Mutating a minibinder against ribosomal protein uS11

The target is small ribosomal subunit protein uS11 from Bacteria candidate phyla, possibly just one domain of it.

Target sequence: MARTAKRTLASGTLFIQATYNNTMVTLADKEGNTVAWSSSGALGFSGAKKGTPFAAAKVGELLGEKAAMMGVKEVDVVIRGVGSGRESALRGFAGKGIEVTRIADDTPVPHNGPRPPKPRRI

Starting binder sequence: GENALPSYVEFEDGSPKVHDALSELADEIDRPLTVEEMAAAIRERFRRHGVDTQRFRIHYVADGEERVREVVYRRQ

This is the structural model for those sequences.
Amino acid sequence: MARTAKRTLASGTLFIQATYNNTMVTLADKEGNTVAWSSSGALGFSGAKKGTPFAAAKVGELLGEKAAMMGVKEVDVVIRGVGSGRESALRGFAGKGIEVTRIADDTPVPHNGPRPPKPRRI
Amino acid sequence: GENALPSYVEFEDGSPKVHDALSELADEIDRPLTVEEMAAAIRERFRRHGVDTQRFRIHYVADGEERVREVVYRRQ
């Protein structure tokens, strides 16, 4: 009794883009080709709930489940954005037993930030 | 009653233009979409971004069962 052939992917790259109002998670192969995608808005969260850690965790869990079904053993993670869901999405994904080999934060962050009372040079 | 469960989308040919289109769409979703609305929204962003990818699969849950809608997109 043979099972239907499945797509497989041994390793990949996980992109997490967490803005204040949304969390988007993309699973890609090592060449950067998109394999699977979701976001908190795509899951049906609306309004302020789209940017929550809870919604982000659900997105991560779904993509982690898909990755596990494909046989993914490990991913490199690239995170963008400062939204509250960035860690929750990663934790949800990794909870499916997939190893995170490295994490890169590619968030554009202002060097000197908003104008504080004192400038910082060190 | 039917349970609304999260969905994700799977792609056969995920060029960089696909990622750009999906990033734009993610920024614009402001309410729950039906499977049909999601398919239309993805097709429109694919058209805007010049995507040549022809097949994607929207995974969703209806009546407690996982289901898949296969969508064929062809650039005119």

Every structure and binding outcome described here comes from computation rather than experiment.

Q: Does the binder hold the target more tightly after mutating its leucine 22 to glutamate?

A: Seemingly not; its predicted grip loosens greatly. Leu22, in the binder's first helix, rests against the target's Trp37. With glutamate, the complex cannot be modelled reliably, so the new contacts are unknown. A charged group is probably a poor substitute for a hydrophobic one against this aromatic ring. The starting design remains the current lead.

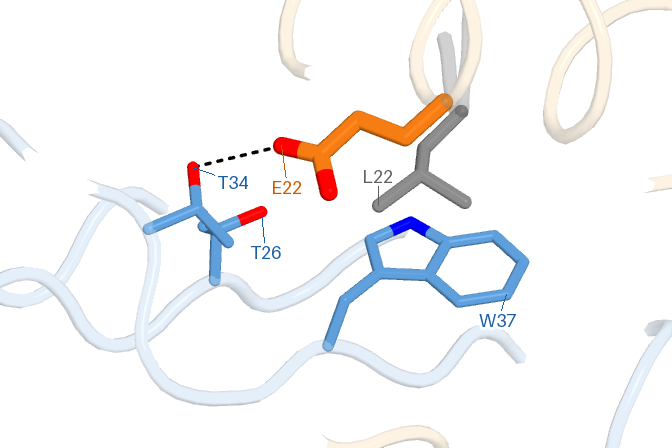
Leucine 22 to glutamate, with the old side chain in gray, the new one in orange and target residues Thr26, Thr34 and Trp37 in blue. In every panel, a dashed line is a polar contact in that particular model; the text counts only contacts that most of the models share.

Q: Do glutamate 10 to isoleucine and aspartate 30 to tyrosine together raise the binder's affinity?

A: No, predicted affinity is about the same. In the binder's first strand, position 10 trades packing and a salt bridge with target Lys66 for packing against target Ala36, changes that may offset each other. Loop position 30 only grazes the target as either residue. Neither mutation is kept.

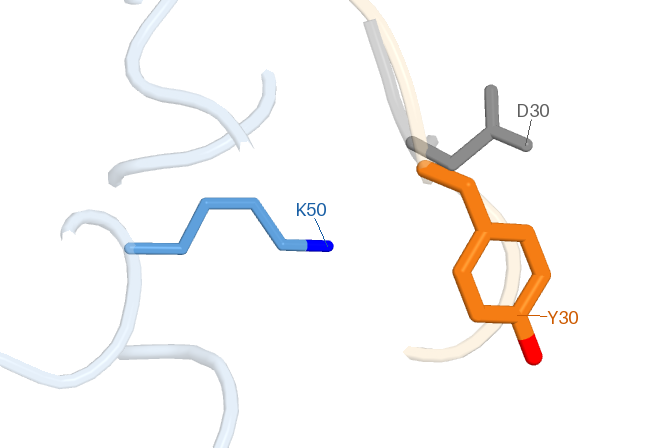
Aspartate 30 to tyrosine, with target Lys50.

Q: With serine 7 to leucine and aspartate 13 to asparagine, is the binder expected to keep, gain or lose binding?

A: It is expected to gain a great deal. Position 7, in the first strand, keeps its backbone hydrogen bond to target Ser38 and adds hydrophobic packing against target Leu62. In the following loop, Asp13 has no stable contact, whereas Asn13 hydrogen-bonds to target Asn33. The binder's His19 also gains packing against target Phe15 and a hydrogen bond to target Thr26. Either mutation could be responsible, and both enter the current lead.

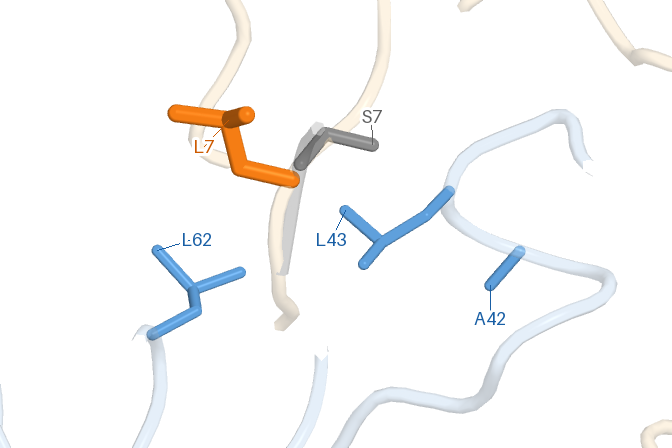
Serine 7 to leucine, with target Ala42, Leu43 and Leu62.

Q: Does a variant with histidine 19 to leucine and aspartate 27 to tryptophan bind less well than the current lead?

A: Yes, it is predicted to bind far less well, and it is dropped. Both positions lie in the first helix. Leu19 still meets target Phe15 and Thr26 but cannot form histidine's hydrogen bond to Thr26, while Trp27, like the aspartate, only skims the target. The binder also loses Gly14's backbone bond with target Thr34 and Ile29's packing against target Ala42. The damage cannot be assigned to one mutation.

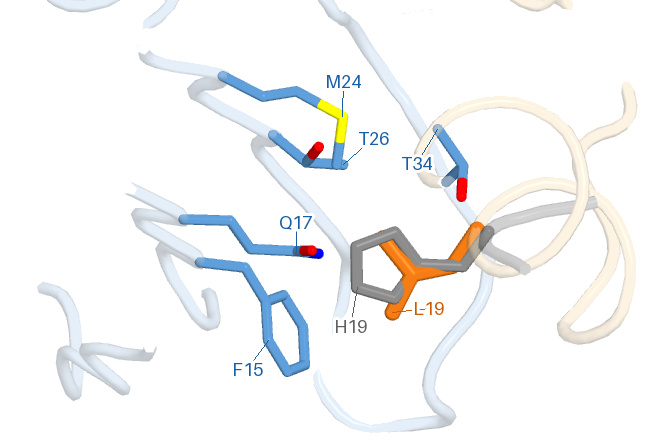
Histidine 19 to leucine, with target residues including Phe15 and Thr26.

Q: Does mutating isoleucine 29 to tyrosine tighten the binder's hold?

A: Seemingly not; the modelled hold is much looser. Ile29, in the loop after the first helix, nestles against target Gly41 and Ala42. Tyrosine preserves the backbone hydrogen bond to target Lys50 but loses that packing, suggesting that a long, flat ring fits this spot poorly. A new contact between binder Pro32 and target Ser46 does not compensate, and isoleucine stays.

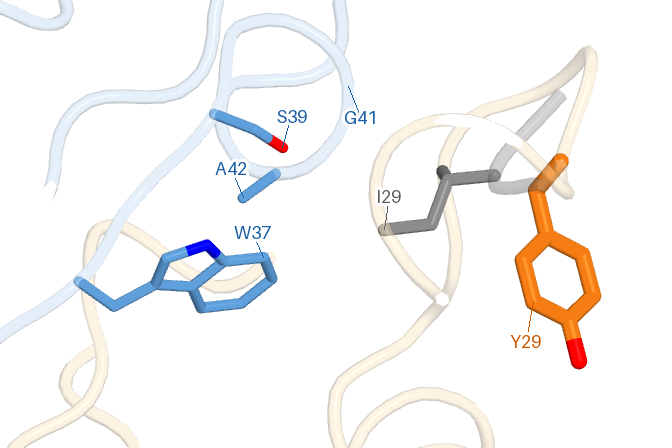
Isoleucine 29 to tyrosine, with target Trp37, Ser39, Gly41 and Ala42.

Q: Is phenylalanine 11 to valine a gain-of-affinity mutation for the binder?

A: No, computed affinity hardly changes. This first-strand position retains its backbone pairing with target Val35 and its packing against target Thr34, but no longer packs against Val35 or bonds to target Arg7. Binder Tyr8 also loses target Leu62, and binder His19 loses its Phe15 packing and Thr26 hydrogen bond. The strand pairing may matter more here than the ring. The current lead stands.

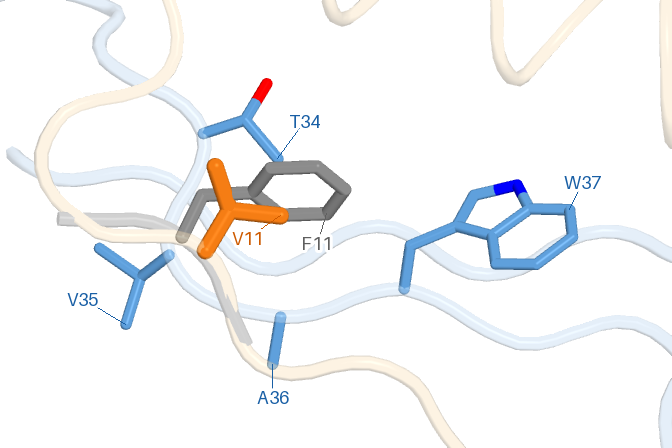
Phenylalanine 11 to valine, with target Thr34, Val35, Ala36 and Trp37.

Q: Should we expect the binder to keep, gain or lose binding with tyrosine 8 to methionine and histidine 19 to aspartate?

A: A large loss is predicted, so neither is kept. Met8 preserves the strand's contacts with target Leu62 and Lys66 and adds Ala36. Asp19 gives up target Phe15 and Thr26 for a hydrogen bond to Thr34. Meanwhile, binder Gly14 loses its backbone bond with Thr34, and binder Ser23 its packing against target Met24. A short, charged residue may suit the Phe15 surface poorly, though this step does not isolate it.

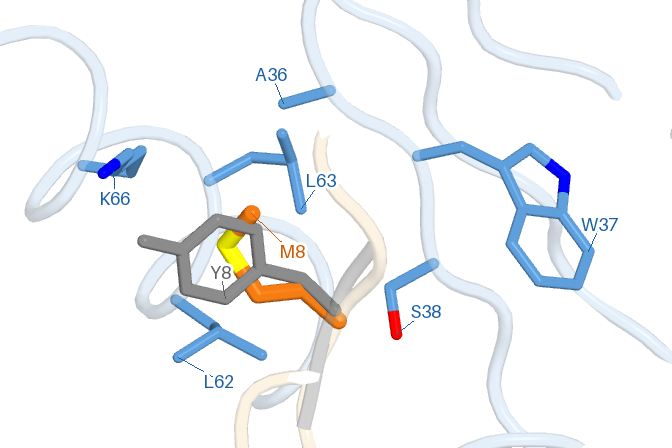
Tyrosine 8 to methionine, with target residues including Ala36, Leu62 and Lys66.

Q: Does the proline 6 to tyrosine variant bind less well than the current lead?

A: Yes, it is predicted to bind less well and is set aside. In the first strand, proline brushes target Ala42 and Leu43, and tyrosine brushes only Leu43. Elsewhere, binder Leu25 loses its packing against target Trp37, so the bulky ring may shift how the binder sits.

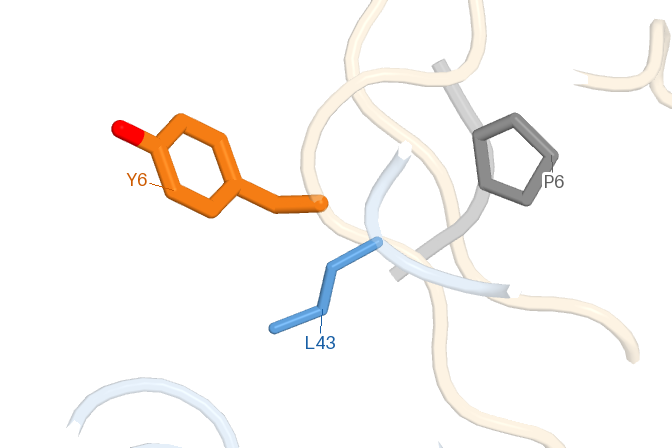
Proline 6 to tyrosine near target Leu43, with the old binder overlaid on the new pose.

Q: Does the binder grip more tightly with alanine 26 to glutamate?

A: Seemingly not; the computed grip weakens sharply. Ala26, in the first helix, lies against target Met24 and makes a backbone hydrogen bond to target Asn22. Glutamate keeps Met24 and both packs against and hydrogen-bonds to target Asn22 and Ser39. However, binder His19 loses target Thr26, and binder Gly14 loses its bond with target Thr34. The larger, charged residue probably gains local contacts at the expense of the wider fit. Alanine stays.

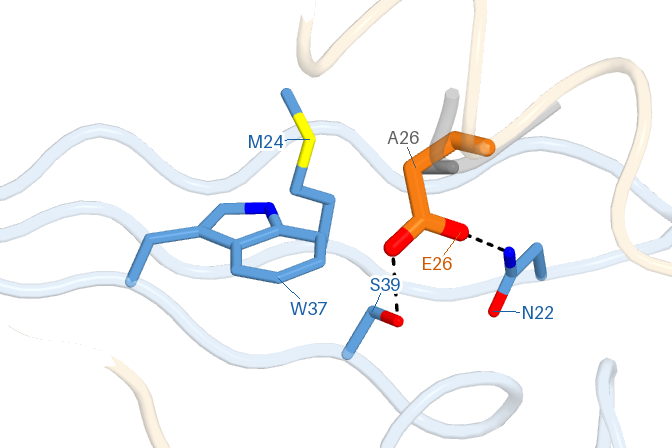
Alanine 26 to glutamate, with target Asn22, Met24, Trp37 and Ser39.

Q: Does the binder gain affinity from valine 9 to isoleucine, asparagine 13 to tyrosine, serine 23 to alanine and methionine 38 to leucine?

A: No, predicted affinity falls steeply, and the set is discarded. Ile9 keeps valine's backbone pairing and packing with target Trp37. Tyr13 loses the hydrogen bond to target Asn33, and Ala23 the one to target Gln17. In the second helix, Leu38 lacks methionine's contacts with target Trp37 and Ala42, perhaps through shorter reach. Binder His19 also leaves target Phe15. Several of these losses could contribute.

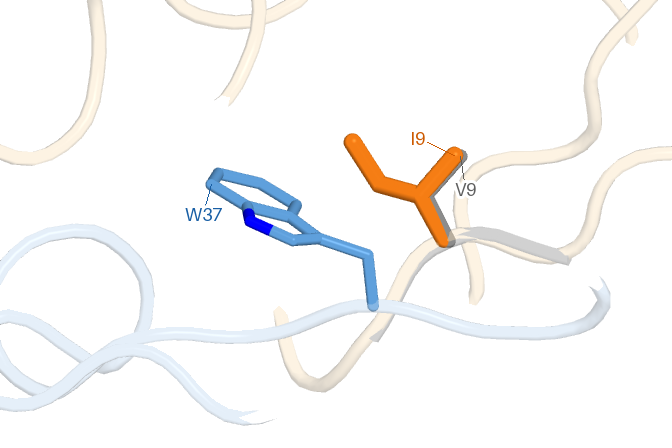
Valine 9 to isoleucine, with target Trp37.

Q: Is binding likely to be kept, gained or lost when the binder carries leucine 7 to phenylalanine, serine 15 to aspartate, leucine 25 to aspartate and arginine 31 to methionine?

A: A heavy loss is expected, and none is carried forward. Phe7 keeps leucine's contacts and adds target Leu43, while loop positions 15 and 31 remain marginal. Asp25, in the first helix, abandons target Trp37. Despite some new packing elsewhere, binder His19 loses target Thr26 and binder Ser23 loses target Gln17. Replacing a hydrophobic neighbour of Trp37 with a charge is a plausible but unproven cause.

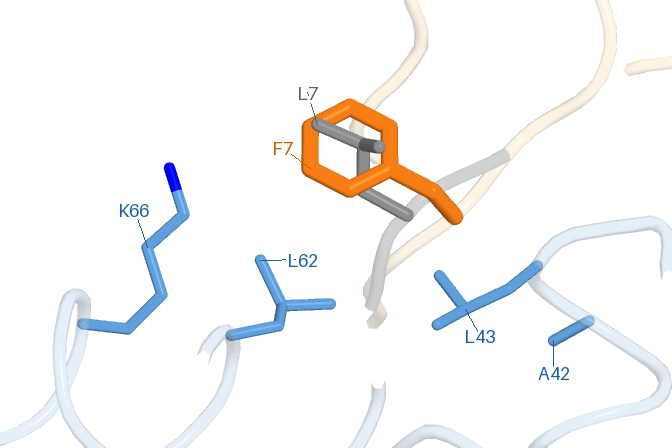
Leucine 7 to phenylalanine, with target Ala42, Leu43, Leu62 and Lys66.

Q: Does the proline 6 to isoleucine variant bind less well than the current lead?

A: No, it is predicted to bind better, and it becomes the current lead. Both residues only brush target Ala42 and Leu43, so the contacts do not explain the gain. Isoleucine may suit the strand better than proline while avoiding the bulk of tyrosine.

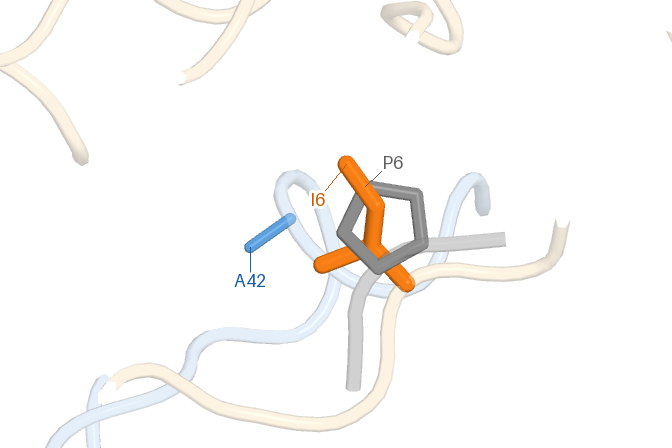
Proline 6 to isoleucine, with target Ala42.

Q: Does the binder hold on more tightly with leucine 5 to proline, isoleucine 6 to proline, glycine 14 to aspartate and alanine 26 to aspartate?

A: Seemingly not; its predicted hold is far weaker, and the current lead stands. The prolines leave the strand's light contacts unchanged, though one undoes the previous gain. Asp14 exchanges glycine's backbone bond with target Thr34 for packing against target Asn33. Asp26 hydrogen-bonds to target Asn22 and Ser39 and adds packing against target Trp37, while binder His19 and Ser23 lose hydrogen bonds. This resembles the glutamate result at position 26, but any of the four mutations may contribute.

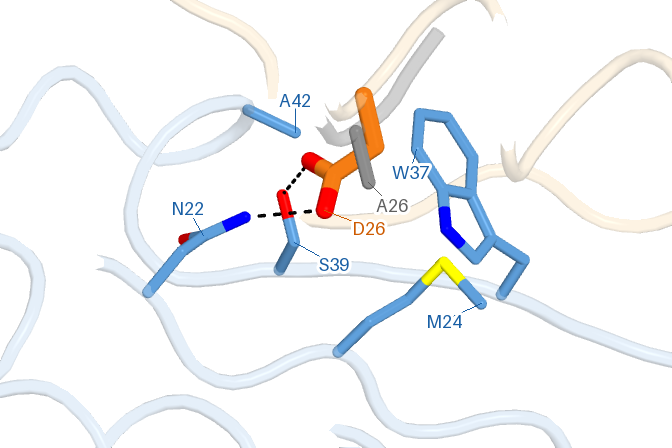
Alanine 26 to aspartate, with target residues including Asn22, Met24, Trp37 and Ser39.

Q: Are arginine 31 to valine and proline 32 to leucine a gain-of-affinity pair for the binder?

A: No, they greatly reduce modelled affinity and are dropped. In this loop, Val31 makes only a glancing contact with target Gly41, where arginine has no lasting contact, and Leu32 meets target Gly44 as proline does. Binder Leu5 gains packing against target Leu43, and binder Asp30 a salt bridge with target Lys50, while binder His19 loses its hydrogen bond. These changes hardly explain so large a drop; proline's rigidity may help shape the loop.

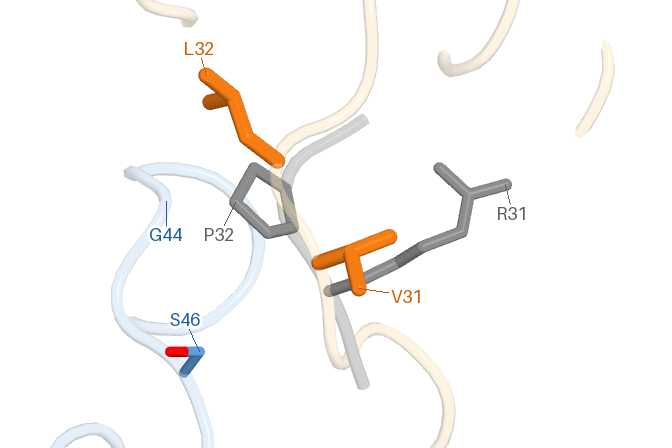
Arginine 31 to valine and proline 32 to leucine, with target Gly44 and Ser46.

Q: Is the binder expected to keep, gain or lose binding with aspartate 63 to glycine?

A: It is expected to keep about the same binding. This loop position makes no lasting contact with the target as either residue, which probably explains the indifference. The mutation is not adopted.

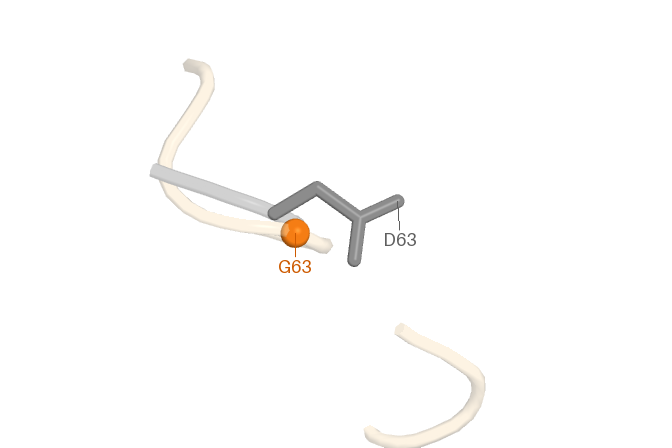
Aspartate 63 to glycine, with no target residue near enough to draw.

Q: Does a variant with glutamate 2 to proline, serine 15 to proline, aspartate 20 to glutamate and glutamate 36 to aspartate bind less well than the current lead?

A: No, it is predicted to bind better, and all four join the current lead. Loop position 2 and helix positions 20 and 36 have no stable target contact before or after. Ser15 grazes target Asn33 and Thr34, and Pro15 only Asn33. Nearby, binder Glu12 gains a backbone hydrogen bond to target Arg7. Proline might steady that loop, but no single mutation can be credited.

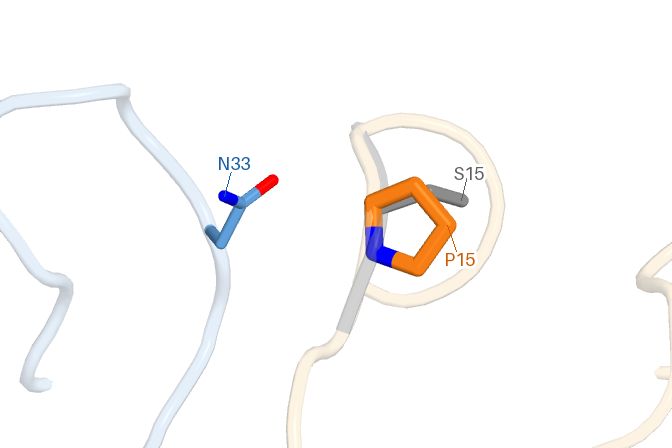
Serine 15 to proline, with target Asn33.

Q: Does leucine 25 to alanine give the binder a tighter grip?

A: Seemingly not; the predicted grip loosens, so leucine stays. In the current lead, Leu25 touches target Trp37 only lightly, and alanine loses even that. Binder Ile29 also loses target Ala42, although binder Asp30 gains a salt bridge with target Lys50. Leucine may support the hydrophobic cluster around Trp37, which would also fit the earlier loss with aspartate here.

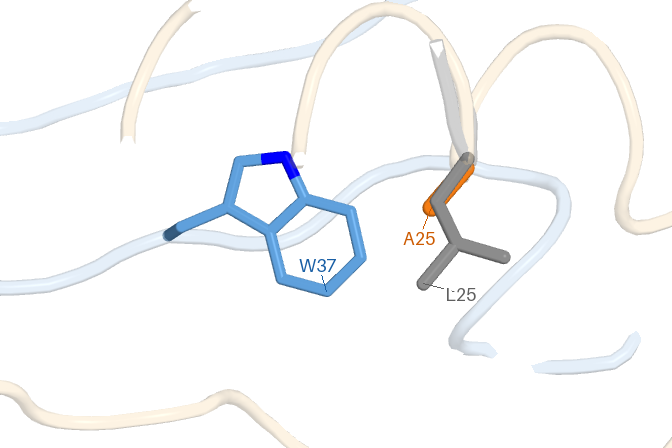
Leucine 25 to alanine, with target Trp37.

Q: Do serine 23 to alanine and aspartate 63 to glycine improve the binder's affinity?

A: No, computed affinity is essentially unchanged, and neither is kept. Ala23, in the first helix, still lies against target Met24 but lacks the hydrogen bond to target Gln17, while position 63 still has no stable contact. That bond appears dispensable, so its loss alone is unlikely to explain the earlier drop in the set containing Ala23.

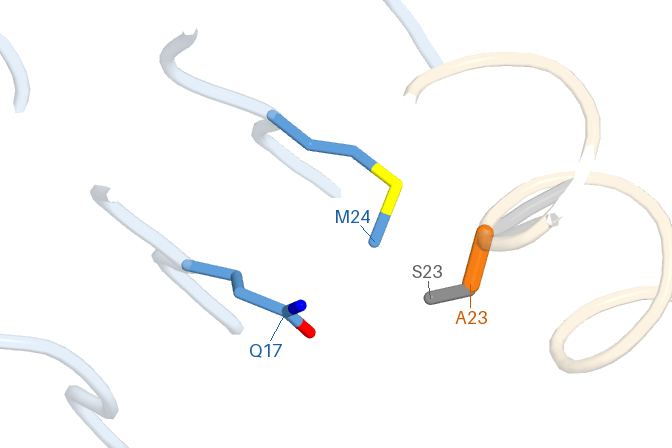
Serine 23 to alanine, with target Gln17 and Met24.

The best design overall carries glutamate 2 to proline, proline 6 to isoleucine, serine 7 to leucine, aspartate 13 to asparagine, serine 15 to proline, aspartate 20 to glutamate and glutamate 36 to aspartate. It is predicted to bind far better than the start, with a confidently modelled interface.

Final binder sequence: GPNALILYVEFENGPPKVHEALSELADEIDRPLTVDEMAAAIRERFRRHGVDTQRFRIHYVADGEERVREVVYRRQ

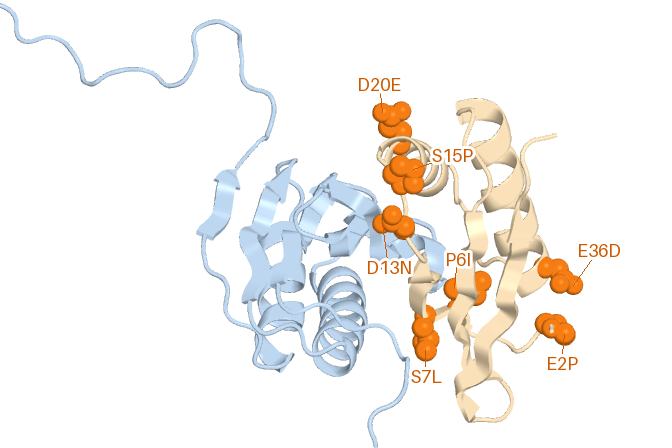
The whole final complex, with the target in pale blue, the binder in pale orange and side chains that differ from the start as orange spheres.

For this target, the predictions favor a binder strand whose backbone bonds to target Val35, Trp37 and Ser38 through positions 11, 9 and 7. Along it, they prefer isoleucine to proline or tyrosine at 6 and accept phenylalanine or valine at 11. The largest gain pairs hydrophobic Leu7, against target Leu62, with polar Asn13, bonded to target Asn33.

They also favor aliphatic side chains around target Trp37 and Ala42, supplied by binder Val9, Leu22, Leu25, Ile29 and Met38, and a small alanine at 26 against target Met24. Binder Gly14, His19 and Pro32 look worth preserving, though that evidence comes from combined mutations. The predictions argue against acidic residues at binder positions 22 and 26, tyrosine at 29 and trimming Leu25, and against adding local contacts at the cost of the fit elsewhere.